Antibody Fv variants against bacterial ribosomal protein bS16

The target was the bacterial small ribosomal subunit protein bS16: MAVRIRMMRMGRKNRPFYRIGAFDAHEERDGMSIENLGTYDPMESNNEKQVTLKRERVDYWLSVGAKPTETVASIFKKLGIAFKK

The starting Fv, with its heavy chain (HC) and light chain (LC) each numbered sequentially: VH: EVQLVQSGAEVKKPGSSVKVSCKASGGYGRNYAISWVRQAPGQGLEWMGVIFPTDGDTSYAQKFQGRVTITADESTSTAYMELSSLRSEDTAVYYCARESLVTLALDYWGQGTLVTVSS VL: NFMLTQPHSVSESPGKTVTISCTRSSGDIGFHGVQWYQQRPGSAPTTVIYEGTYRESGVPDRFSGSIDSSSNSASLTISGLKTEDEADYYCQSFDFSLDISVFGGGTKLTVL

Nothing here was measured experimentally; all structures and effects on binding were predicted by computation.

The first candidate changed R to T at HC position 30, G to A at LC position 30 and Y to E at LC position 54. It was superior by the score and became the parent. LC E54 formed a salt bridge with target R4, replacing the tyrosine's hydrogen bond and packing. HC T30 left target M32 and grazed target D30, while LC A30 added a light touch on target S74. Charge pairing plausibly contributed, but was not isolated.

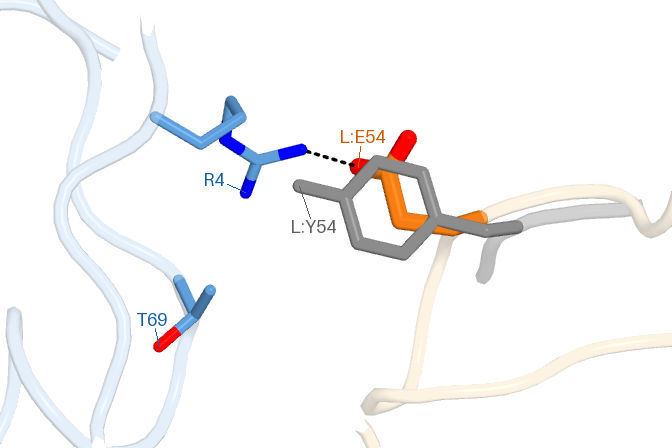
Y to E at LC position 54 beside target R4 and T69, with the old side chain gray, the new one orange and target residues blue. Throughout, dashed lines are the polar contacts of just the one model drawn; some don't hold up in repeat predictions, and the text doesn't count them.

The next candidate combined D to E at HC position 107, D to G at LC position 28 and S to F at LC position 97. Computed binding went down sharply. In the parent, HC D107 made a salt bridge with target R29, LC D28 hydrogen-bonded to target S74, and LC S97 skimmed target P16, P42 and M43. The new complex could not be modelled reliably, so lost polar contacts and crowding remained only possible causes.

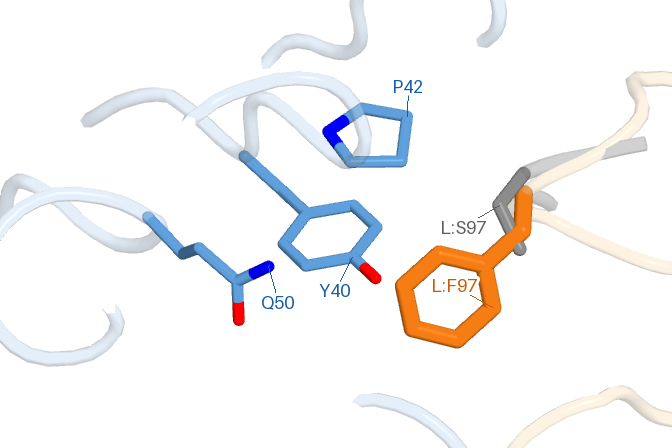
S to F at LC position 97, with target Y40, P42 and Q50.

Swapping T to P at HC position 30 left predicted binding about level, and the parent was kept. Threonine had only brushed target D30 and proline made no lasting contact, so there was apparently little to lose.

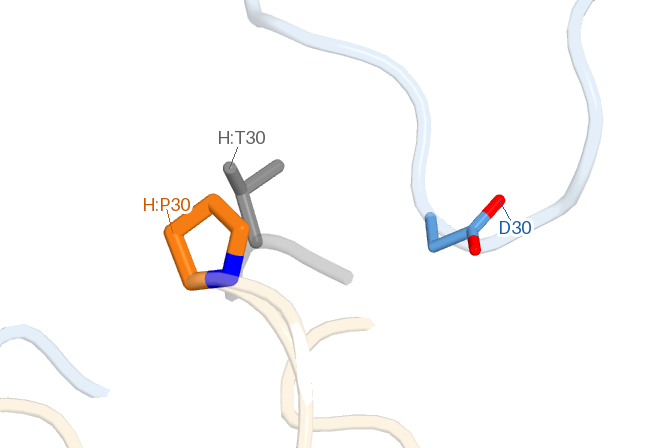
T to P at HC position 30, with target D30.

V to Q at HC position 102 was roughly neutral in the calculation and was not adopted. Valine lay against target R6, M8 and F23. Glutamine kept the latter two and hydrogen-bonded to the backbone of target R29, while HC N31 lost its packing with target M8. The polar gain may have offset the lost packing.

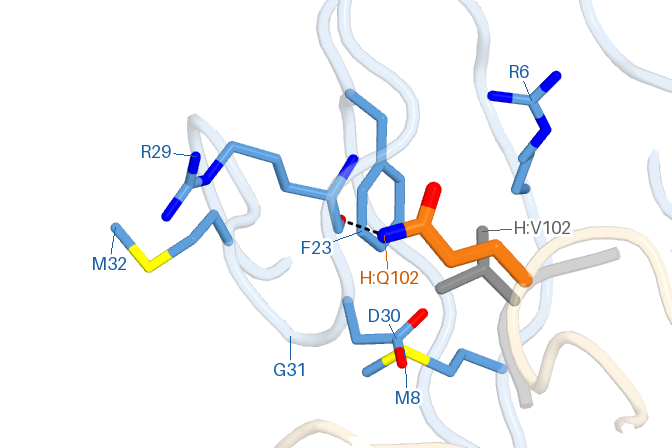
V to Q at HC position 102, with target R6, M8, F23 and R29.

L to W at HC position 101, together with A to H at LC position 30, was strongly disfavored by the calculation. HC L101 had shared a main-chain hydrogen bond with target R9, and LC A30 had sat lightly against target E70, T71 and S74. Either larger ring might have been hard to accommodate, but no dependable structure emerged to show it.

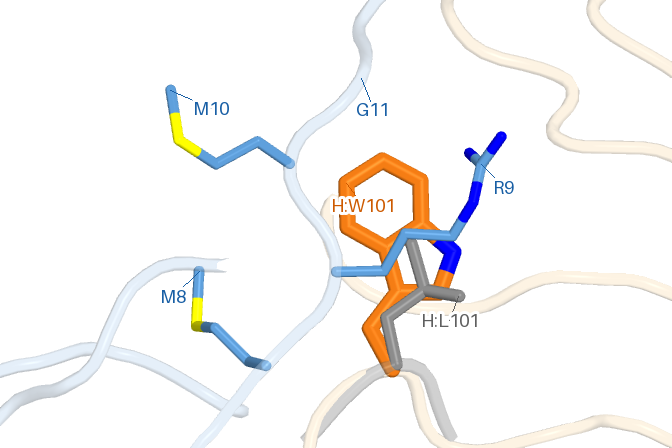
L to W at HC position 101, with target M8, R9, M10 and G11.

For Y to V at HC position 32 with D to S at HC position 55, the predicted effect was positive, and this candidate became the parent. HC V32 just reached target D30, where tyrosine had held no stable contact. HC S55 gave up the aspartate's packing against target G11. These small changes did not explain the gain, and neither swap was tested alone.

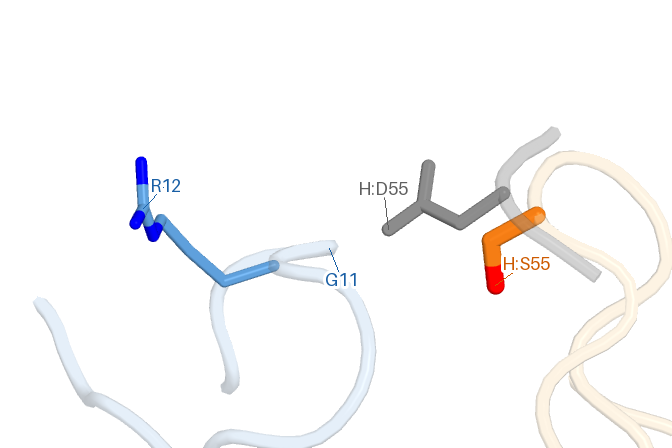
D to S at HC position 55, with target G11 and R12.

F to L at LC position 31 was expected to hurt greatly. Phenylalanine rested against target M7, Y40, T71 and I75. Leucine preserved the backbone hydrogen bond to target T71 but packed only against target I75. This largely nonpolar patch seemed to need the broad aromatic ring, and a new salt bridge between HC E99 and target R9 did not compensate.

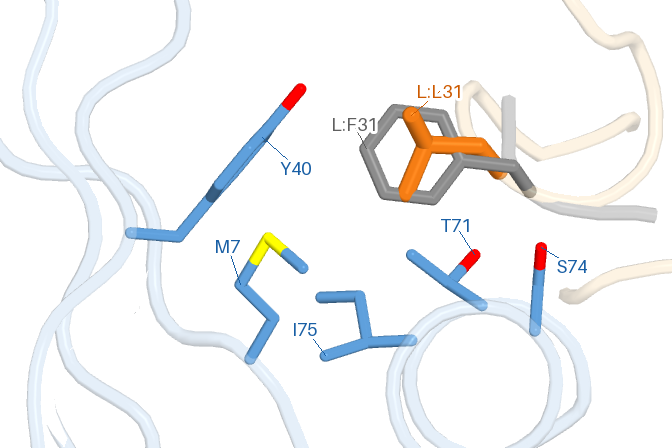
F to L at LC position 31, with target M7, Y40, T71, S74 and I75.

A candidate carrying F to I at LC position 31 and T to V at LC position 53 was far inferior by the score. It removed the same ring and altered a residue that had leaned on target E70. Its placement on the target was too uncertain to read contacts from. The leucine result made the missing ring the likelier cause.

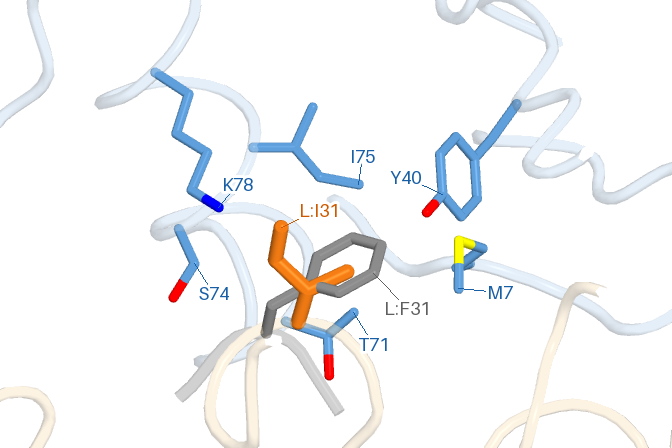
F to I at LC position 31, with target M7, Y40, T71 and I75.

With T to R at HC position 30 and S to N at HC position 100, computed binding went down steeply. In this parent, HC T30 hydrogen-bonded to the backbone of target D30, whereas arginine merely grazed target D30 and M32. HC N100, like the serine, made only faint contact around target R29. The bond from LC D28 to target S74 and the packing of LC I67 against target E70 also disappeared, suggesting a wider shift that could not be assigned to either swap.

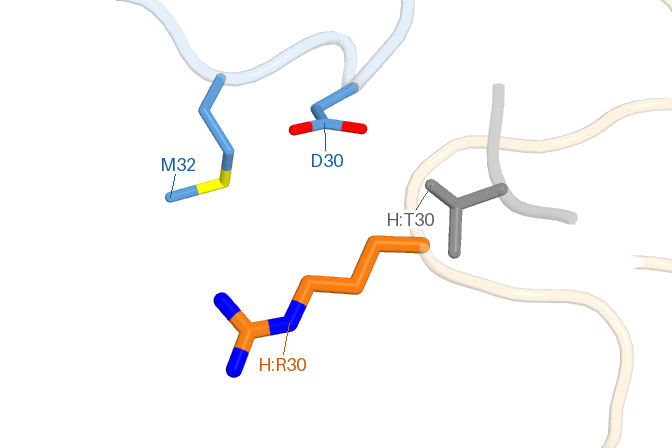
T to R at HC position 30, with target D30 and M32.

Another candidate joined T to R at HC position 30, E to R at LC position 56 and F to L at LC position 96. The predicted effect was negative. HC R30 traded the bond to target D30 for packing against target M32, and the charge reversal at LC position 56 removed a salt bridge with target R29. LC L96 still reached target M7 and Y18, but no longer target Y40 and T71. Any of these losses could have mattered.

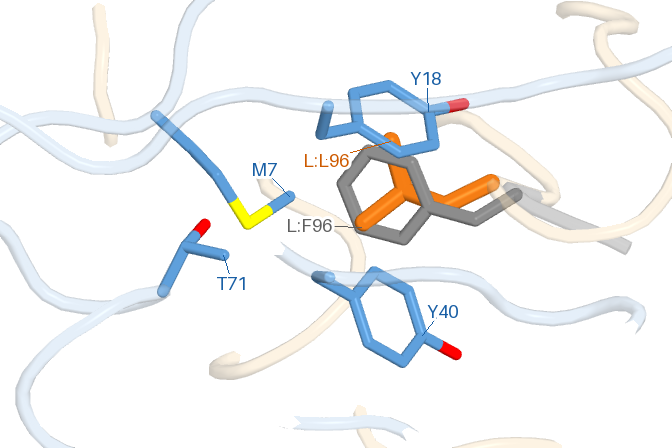
F to L at LC position 96, with target M7, Y18, Y40 and T71.

A to G at LC position 30, a return to the starting residue, was disfavored by the calculation. Glycine stayed near target E70 and T71 but lost the light contact with target S74, and LC I67 came away from target E70. This isolated a benefit of alanine, perhaps from filling a small gap or stiffening the loop.

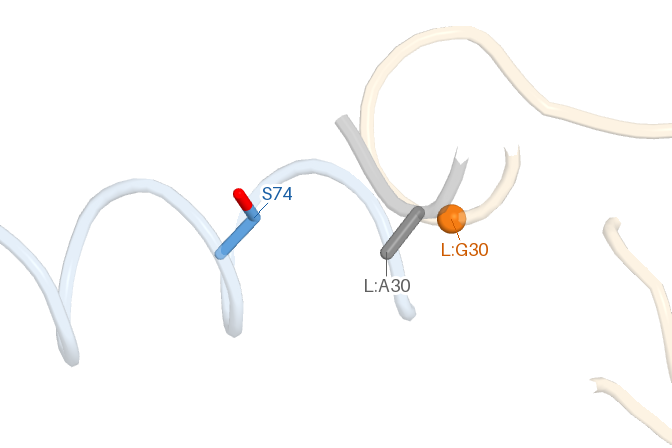
A to G at LC position 30, with target S74.

Changing D to T at LC position 28 was expected to hurt. Aspartate hydrogen-bonded to target S74, while threonine found no consistent partner, and LC E51 lost its packing with target T69. The carboxylate probably reached the serine hydroxyl more readily than the shorter, branched side chain could.

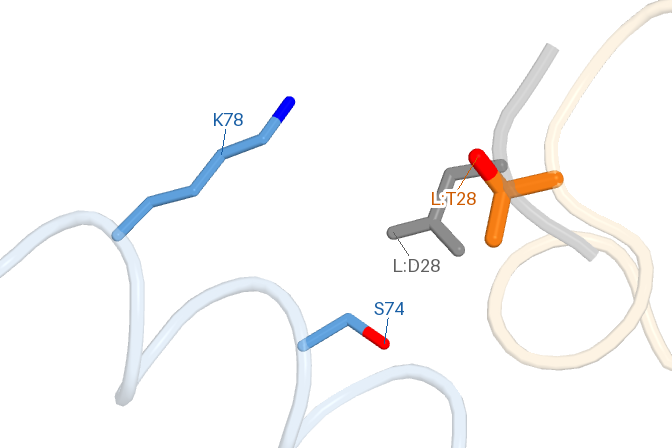
D to T at LC position 28, with target S74 and K78.

With T to I at HC position 103, computed binding went up by a large margin, and the candidate became the parent. Threonine had only skimmed target R6 and R29. Isoleucine settled against target R29, and neighboring HC L104 gained packing with target M7, although LC F96 lost its packing with target T71. Arginine has a hydrocarbon stem beneath its charged tip, which likely suited the larger, nonpolar side chain.

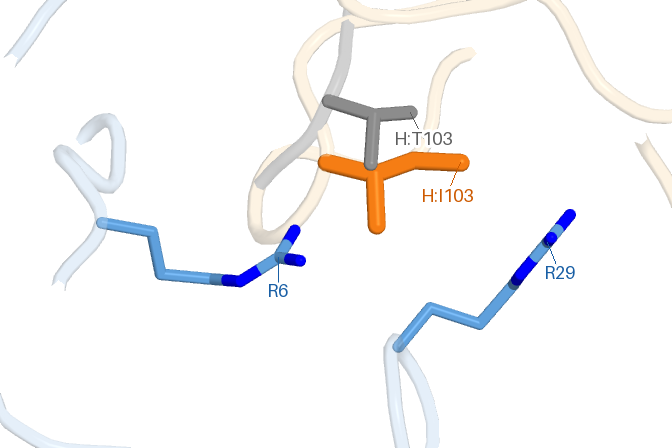
T to I at HC position 103, with target R6 and R29.

D to K at HC position 57 had a strongly negative predicted effect. Aspartate lay against target K13 and hydrogen-bonded to the backbone of target N14. Lysine packed against target N14 without that bond and brought a positive charge close to target R9. Repulsion in this basic region was a likely cause.

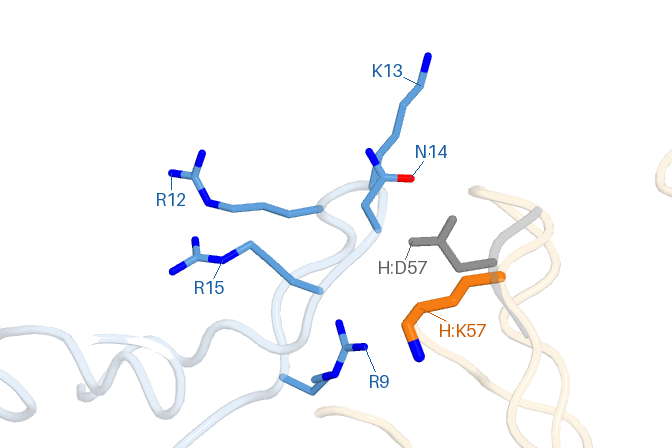
D to K at HC position 57, with target R9, R12, K13, N14 and R15.

The calculation heavily disfavored F to V at LC position 31. Valine retained the backbone hydrogen bond to target T71 and met target K78, but gave up the packing with target Y40, T71 and I75. Hydrogen bonds from other LC residues to target S74, E28 and Y18 also went. As with leucine, a smaller aliphatic group appeared unable to stand in for the ring.

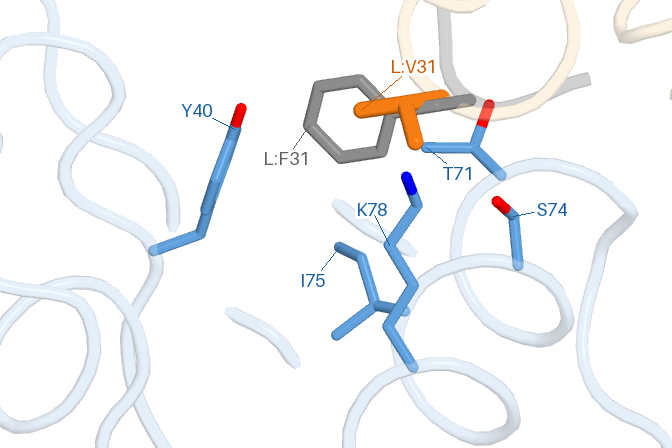
F to V at LC position 31, with target Y40, T71, S74, I75 and K78.

The best design overall was the candidate that introduced HC I103. It also carried HC T30, V32 and S55 and LC A30 and E54. It was far superior to the start by the score, and its interface was predicted with confidence.

Its sequence: VH: EVQLVQSGAEVKKPGSSVKVSCKASGGYGTNVAISWVRQAPGQGLEWMGVIFPTSGDTSYAQKFQGRVTITADESTSTAYMELSSLRSEDTAVYYCARESLVILALDYWGQGTLVTVSS VL: NFMLTQPHSVSESPGKTVTISCTRSSGDIAFHGVQWYQQRPGSAPTTVIYEGTERESGVPDRFSGSIDSSSNSASLTISGLKTEDEADYYCQSFDFSLDISVFGGGTKLTVL

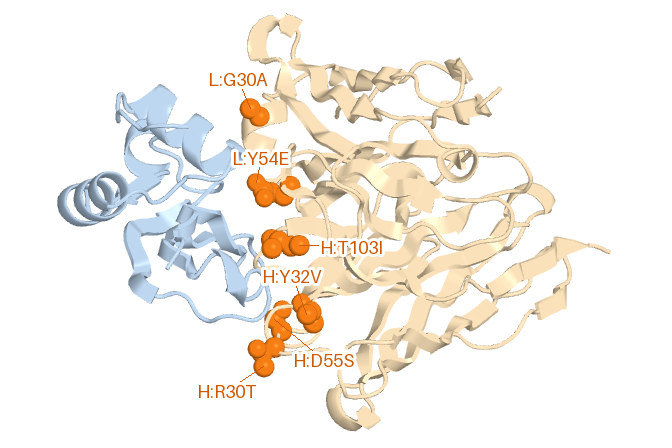
The whole final complex, with the target pale blue, the binder pale orange and side chains that differ from the start as orange spheres.

The predictions favored a binder that met this target's arginines with acidic side chains. In the final model, LC E54 paired with target R4, LC E51 with target R6, LC D99 with target R9, and both LC E56 and HC D107 with target R29. Single swaps also supported aspartate at HC position 57, beside target K13 and N14, and at LC position 28, beside target S74.

For packing, the predictions favored phenylalanine at LC position 31 against target Y40, T71 and I75, isoleucine at HC position 103 against target R29, and alanine over glycine at LC position 30. LC F96 covered target M7 and Y18, and HC L101 held the backbone of target R9, though neither was varied alone. Proline at HC position 30 and glutamine at HC position 102 were tolerated without gain. The calculations argued most clearly against aliphatic replacements for LC F31 and a positive charge at HC position 57. From combined swaps only, they also cautioned against arginine at HC position 30 or LC position 56, and against bulky rings at HC position 101 or LC positions 30 and 97.